The target is a protein-glutamate methylesterase from Pseudomonadota, possibly one domain of it.

Target sequence: MKDRIFVIGASLSGIDALCDLVSKLPAGFPAPIFVAQHVAPHSPGMLPYLLSNAGPLPAIHPKTAELFEPGAIYVAPPDRHMLLERGYIRLSHGPRENLARPAIDPLFRSAAIAYGSAAGWFSLDN

Starting nanobody, numbered sequentially like the target: QVQLVETGGGLVQPGGSLRLSCTASGFSISDYVMTWYRQAPGKQRELVAVIMSSGKSTNYTDSVRGRFTISRDNTKNMVYLQMNSLKPEDTAVYYCNVIDTDSWGQGTQVTVSS

Predicted structure:
């Protein structure tokens, strides 16, 4: 169904499991994947590099107002919340949640509002 | 608290070898992706090598592939970088870190010079 999305929250200790998960996805996976991870605001932002190397799907830090597509992985950039609207991504300098930006809750909350039952959810920690 | 300490740097001639060590305290590295970065004077810090938490998968920047080997010993809470066939362009301060963190130790100086 073209309206499905998948949303993943990960801690720093969950990155290995996240890489393992994306390595098992087929090329041309029929939905977009959105990832938020608690990272330091000045971190190098290496998660898209790791995910692109681990599996067949391209991973990027999106621009605000970016239209998203199936078969790509969108990773919240450092020091921004990633929020989902129907069909596009909004990046926000909104308040830190649990002393973090990005945080998992703003992504999950916006995905729930925009996509409801069409969203699949994963939380990866060790 | 949490600390990563890099050792093993030194002065070496071109073609030589060094083995860097990274000792972690205050947390277990076994759950984390570990990295080596380097920073030459006047340049930005650059990725050198990555090792996944299990140790089964590694990756390297192109300029060191085939010459450097990252490894880990989770029981000793240590990460290593074996550097062979060293070149003057490998001269830098080398840093160990957990991936995507922004807290850096003092690093260890590697100087490759004839």
């Amino acid at each position: 169904m073209k309206d499905r999305i998948f949303v993943i929250g990960a801690s720093l200790s969950g990155i290995d499991a996240l890489c393992d998960l994306v390595s098992k996805l087929p090329a041309g996976f029929p939905a977009p994947i959105f990832v938020a991870q608690h990272v330091a605001p000045h971190s190098p932002g290496m998660l898209p590099y790791l995910l692109s190397n681990a599996g067949p799907l391209p991973a990027i830090h999106p621009k605000t107002a970016e239209l998203f597509e199936p078969g790509a992985i969108y990773v919240a950039p450092p020091d921004r919340h990633m929020l989902l609207e129907r069909g596009y991504i909004r990046l926000s300098h909104g308040p830190r949640e649990n002393l973090a930006r990005p945080a998992i809750d703003p992504l999950f909350r916006s995905a729930a509002i925009a996509y409801g039952s069409a969203a699949g959810w994963f939380s990866l920690d060790n | 608290q949490v600390q990563l300490v890099e050792t093993g740097g030194g002065l070496v001639q071109p073609g030589g070898s060094l083995r860097l060590s990274c000792t972690a305290s205050g947390f277990s590295i076994s759950d984390y992706v570990m990295t080596w970065y380097r920073q030459a004077p006047g340049k930005q810090r650059e990725l050198v090598a990555v090792i996944m938490s299990s140790g089964k998968s590694t990756n390297y920047t192109d300029s060191v592939r085939g010459r450097f080997t990252i490894s880990r010993d989770n029981t000793k809470n240590m990460v290593y970088l074996q550097m062979n066939s060293l070149k003057p362009e490998d001269t830098a301060v080398y840093y160990c870190n957990v991936i995507d963190t922004d807290s850096w130790g003092q690093g260890t100086q590697v100087t490759v010079s004839s």

Every structure and binding outcome described here is a computational prediction, and none comes from an assay.

The first step puts arginine in place of Ser53, in the binder's CDR2. The starting design has no reliable modelled position on the target, so the serine has no known partners. The edit is predicted to impair binding. The complex remains unresolved, leaving no contacts to explain why.

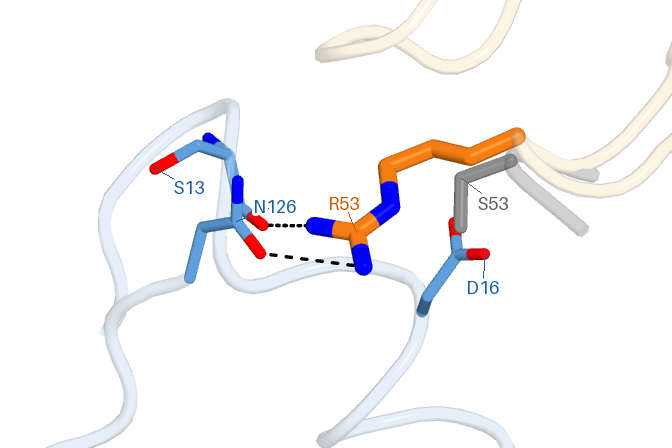
Arginine in place of Ser53 near target Ser13, Asp16 and Asn126, with the old side chain gray, the new one orange and the target's residues blue. In every panel, a dashed line is a polar contact in that particular model; a bond that most other predictions lack is treated as absent in the text.

Next come threonine in place of Tyr32 in CDR1 and tyrosine in place of Thr101 in CDR3, again with no established contacts. Computed binding goes down. The binder's placement is still uncertain, and either edit could be responsible.

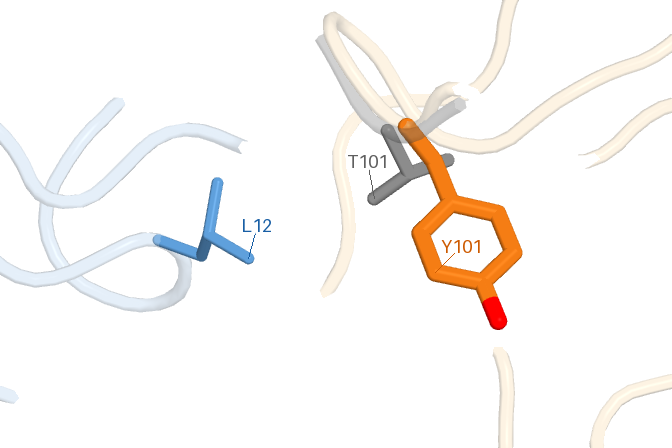
Tyrosine in place of Thr101, with target Leu12.

Lysine in place of Ser53 is then paired with serine in place of Thr101, neither having defined partners. This variant is expected to be a weaker binder, and it too finds no settled position. Both long, positive side chains tried at 53 have now accompanied a loss, although the second edit clouds this comparison.

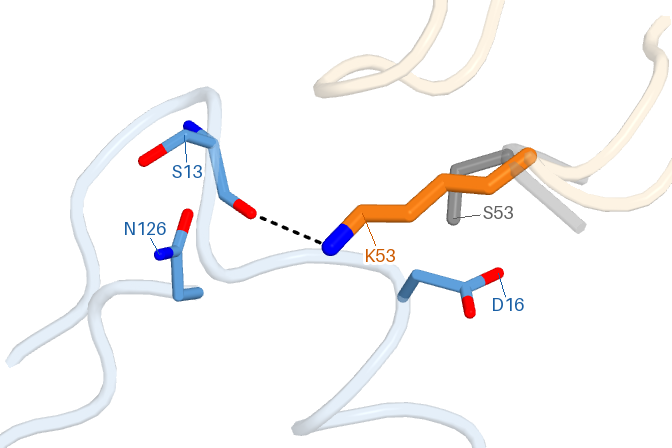
Lysine in place of Ser53, with target Ser13, Asp16 and Asn126.

Still on the starting sequence, a step tries tyrosine in place of Met52 and valine in place of Asn59, both in CDR2. Predicted affinity is about the same. A defined complex does emerge, with Tyr52 against target Asp16 and Cys19 and Val59 against target Tyr49. Plausible contacts alone need not signal an improvement, and the pair is not kept.

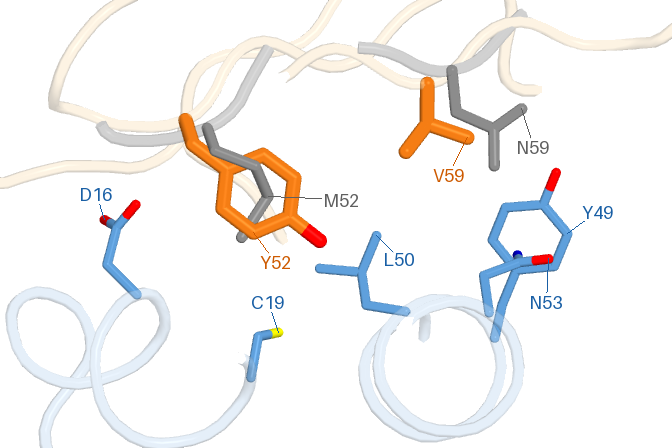
Tyrosine in place of Met52 and valine in place of Asn59, with target Asp16, Cys19, Tyr49, Leu50 and Asn53.

Threonine in place of Ser54 adds a methyl group to another CDR2 residue with no known partners. Computed binding is essentially unchanged. The binder's position stays uncertain, and the starting sequence remains the working design.

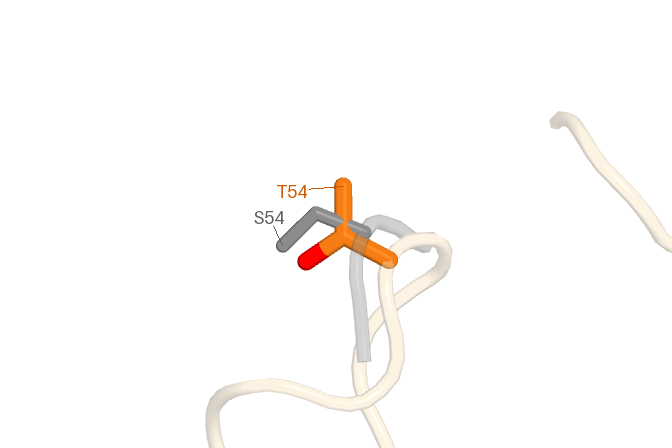
Threonine in place of Ser54, with no target residue close enough to be drawn.

Lysine in place of Asp31 reverses a charge in CDR1, where no contacts have been established. The variant is predicted to bind better and becomes the working design. It settles on the target, with Lys31 just grazing target Leu12, Ser13 and Asn126. Such light contact explains little, though removing a negative charge may ease the approach to a surface that includes target Asp16.

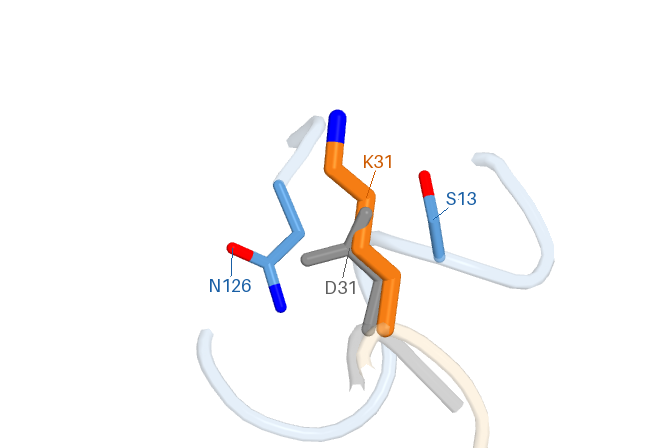
Lysine in place of Asp31, with target Ser13 and Asn126.

Arginine in place of Ser53 is now tried on this background, where the serine hydrogen-bonds to target Asp16 through both backbone and side chain. Predicted affinity is lower, and the defined complex is lost. Arginine might seem a natural partner for aspartate, but a backbone this close to the target probably leaves no room for it.

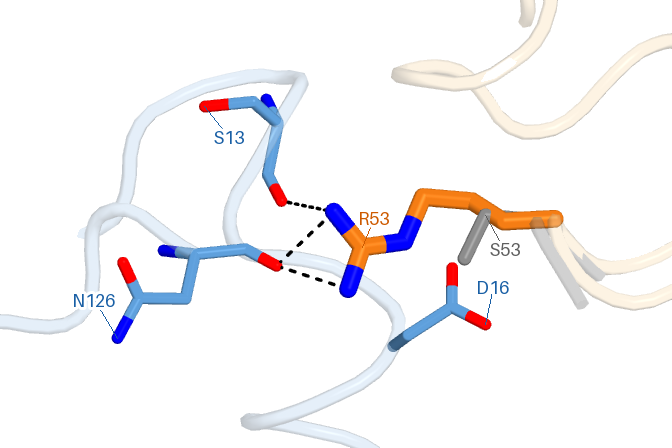
Arginine in place of Ser53 on the Lys31 background, with target Ser13, Asp16 and Asn126.

The following step combines asparagine in place of Tyr32 with histidine in place of Ser53. The tyrosine rests on target Leu12 and Ser13, while the serine holds target Asp16. The result is expected to be a much weaker binder. It has no dependable placement, perhaps because one edit removes a nonpolar surface while the other crowds a tight spot, but their effects cannot be separated.

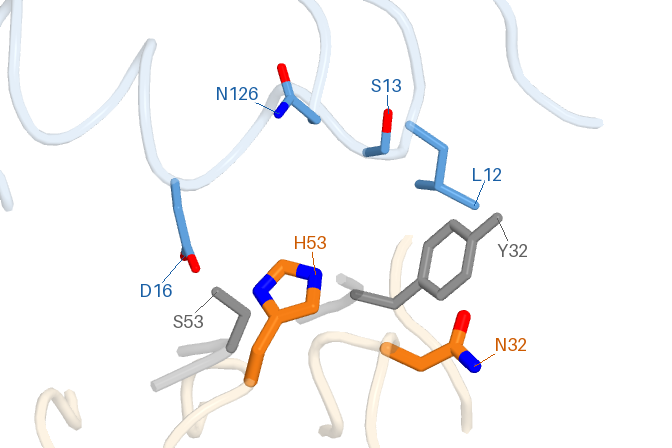
Histidine in place of Ser53 and asparagine in place of Tyr32, with target Leu12, Ser13, Asp16 and Asn126.

In CDR3, phenylalanine in place of Ile99 enlarges a side chain that lies against target Met46 and Leu50. Computed binding goes up sharply, and the edit joins the working design. The ring keeps those partners and also reaches target Ile15 and Leu47, probably filling a hydrophobic hollow that isoleucine only partly occupied. Nearby contacts shift too: binder Thr101 meets target Leu12, while binder Asp100 leaves target Val39 and Ser43 and binder Asp102 leaves target Ala40.

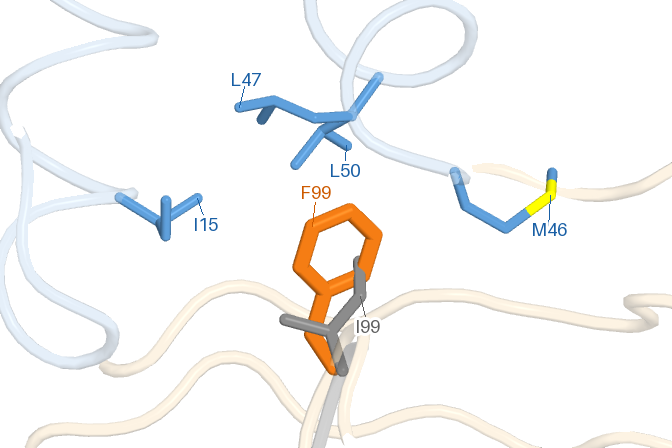
Phenylalanine in place of Ile99, with target Ile15, Met46, Leu47 and Leu50.

Glutamine in place of Tyr32 changes the residue covering target Leu12 and Ser13, this time on its own. The design is predicted to bind worse. Glutamine only brushes those residues, suggesting that a flexible polar side chain covers the leucine less well than a ring does.

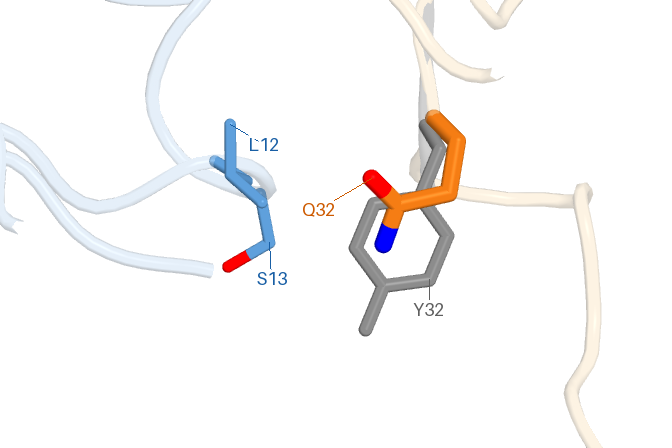
Glutamine in place of Tyr32, with target Leu12 and Ser13.

Alanine in place of Ser54 removes the hydroxyl from a residue in faint contact with target Asp16. Predicted affinity hardly moves, and serine stays. Alanine makes the same marginal contact, so, as the earlier threonine also suggested, this side chain seems to matter little.

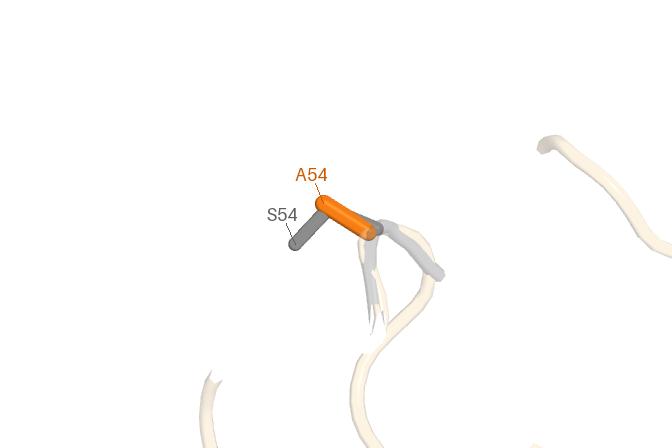
Alanine in place of Ser54, with no target residue near enough to be shown.

Arginine in place of Val33 alters a CDR1 residue that sits against target Ile15. This is predicted to impair binding severely. The model can no longer place the binder with confidence, probably because a long, charged side chain is forced into a snug nonpolar site.

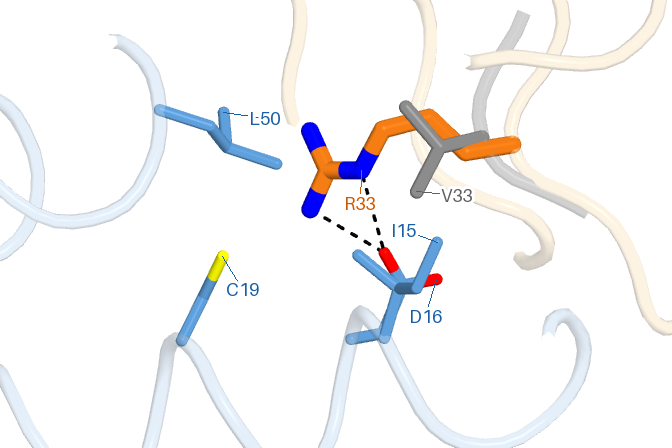
Arginine in place of Val33, with target Ile15, Asp16, Cys19 and Leu50.

Two CDR2 edits follow: alanine in place of Ser53, which hydrogen-bonds to target Asp16, and proline in place of Ser57, which has no lasting target contact. The variant is expected to be a stronger binder, and both edits enter the working design. Ala53 loses the side-chain hydrogen bond but keeps the backbone one. Binder Ser54 gains its own backbone bond to target Asp16, and binder Met52 reaches target Leu50. Pro57 stays clear of the target. Alanine may let the loop sit closer, or proline may stiffen it, but neither edit is tested alone.

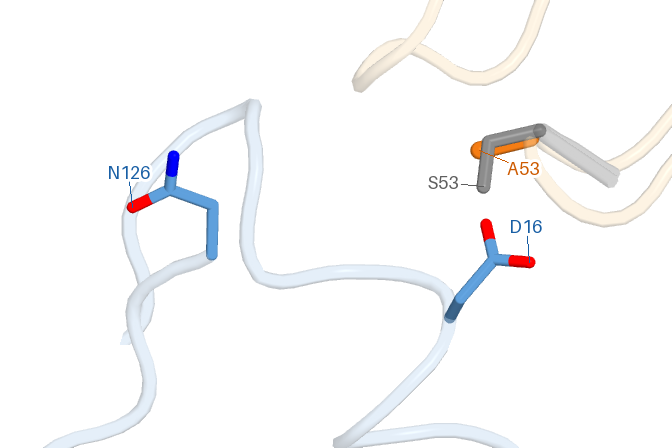
Alanine in place of Ser53, with target Asp16 and Asn126.

Leucine in place of Phe99 exchanges the ring, now resting on target Met46, Leu47 and Leu50, for a branched side chain. Computed binding goes down. Leucine keeps only the contact with Leu50, although binder Asp102 regains target Ala40. Together with the isoleucine result, this suggests that the hollow needs the size and shape of a ring as well as hydrophobicity.

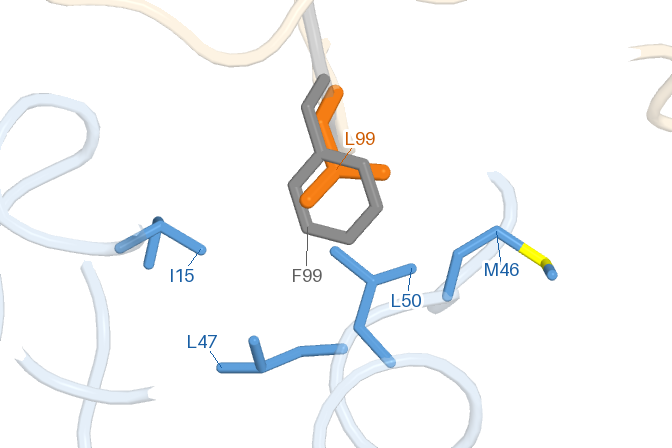
Leucine in place of Phe99, with target Ile15, Met46, Leu47 and Leu50.

Another step introduces phenylalanine in place of Asn59 and tryptophan in place of Asp100. The asparagine lies against target Tyr49 and Asn53, while the aspartate nestles against target Gly45 and hydrogen-bonds to the backbone of target Gly45 and Met46. Predicted affinity is far lower, and no reliable complex remains. Tryptophan cannot accept hydrogen bonds as a carboxylate does, which is a plausible cause, though the bulk at 59 may also contribute.

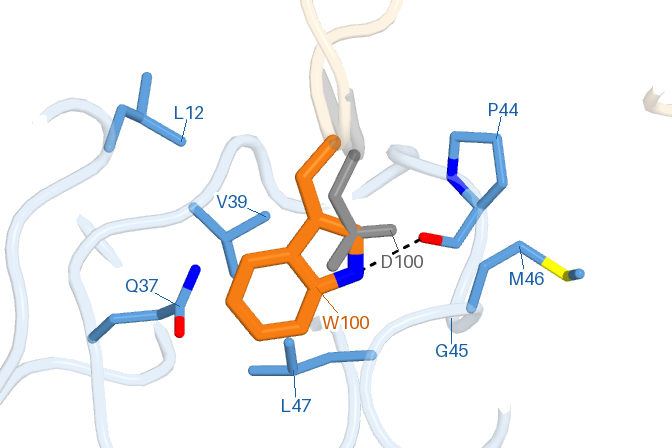
Tryptophan in place of Asp100, with target Leu12, Gln37, Val39, Pro44, Gly45, Met46 and Leu47.

Valine in place of Tyr32 puts a small nonpolar side chain where the ring meets target Leu12 and Ser13. The variant is predicted to bind about equally well, and tyrosine is retained. Valine keeps the Leu12 contact and gives up Ser13, while binder Asp100 gains contact with target Met46. Since glutamine fared worse, nonpolar cover for the leucine appears more important than aromaticity.

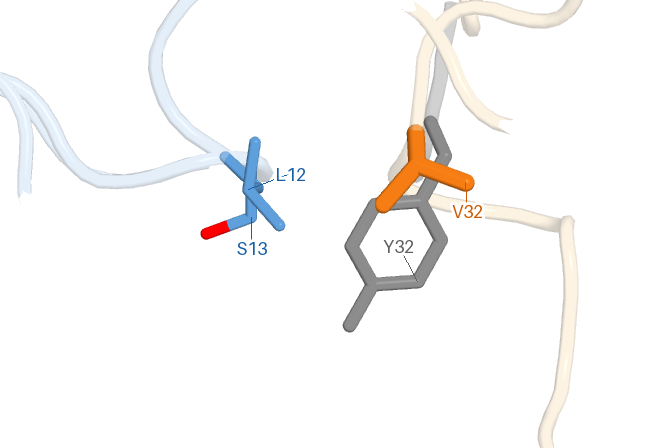
Valine in place of Tyr32, with target Leu12 and Ser13.

Tyrosine in place of Asp102 changes a CDR3 residue lying against target His42. The edit is predicted to impair binding. Tyrosine still meets His42, and binder Asp100 again gains target Met46, but the binder's framework Tyr37 loses target Pro44. The larger residue may nudge the framework away, or the negative charge may have suited the histidine.

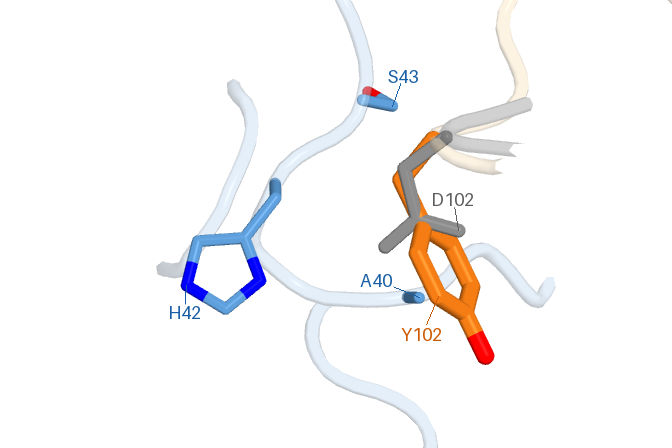
Tyrosine in place of Asp102, with target Ala40, His42 and Ser43.

The best design overall carries Lys31, Ala53, Pro57 and Phe99. It is expected to be a much stronger binder than the starting nanobody, and its interface is modelled with moderate confidence.

Final sequence: QVQLVETGGGLVQPGGSLRLSCTASGFSISKYVMTWYRQAPGKQRELVAVIMASGKPTNYTDSVRGRFTISRDNTKNMVYLQMNSLKPEDTAVYYCNVFDTDSWGQGTQVTVSS

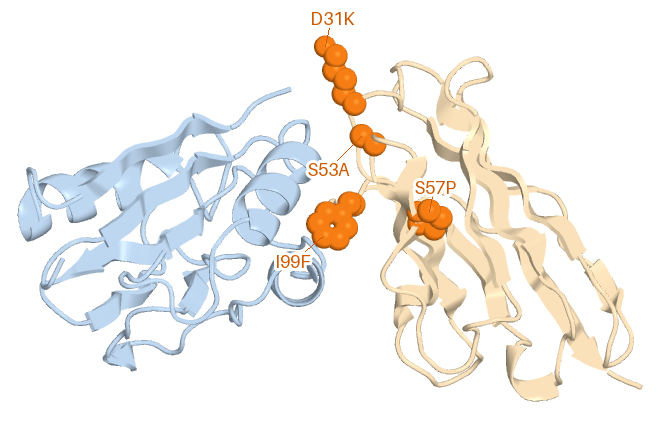
The whole final complex, with the target pale blue, the binder pale orange and the side chains that differ from the start as orange spheres.

For this target, the predictions favor a hydrophobic center, with phenylalanine at binder position 99 against target Met46, Leu47 and Leu50. Beside it they favor compact valine at 33 against target Ile15, and tyrosine or valine at 32 over target Leu12. The binder's Met52, Asn59 and Thr101 extend the modelled interface, as do its framework residues Tyr37, Leu47 and Trp104.

Around that center, they favor a small residue at 53, with the backbone of 53 and 54 bonding to target Asp16, and lysine over aspartate at 31. They also support keeping aspartate at 100, by the backbone of target Gly45 and Met46, and at 102, by target His42. They weigh against bulky residues at 53, arginine at 33, glutamine at 32, smaller aliphatic residues at 99, tyrosine at 102, and aromatic residues introduced together at 59 and 100.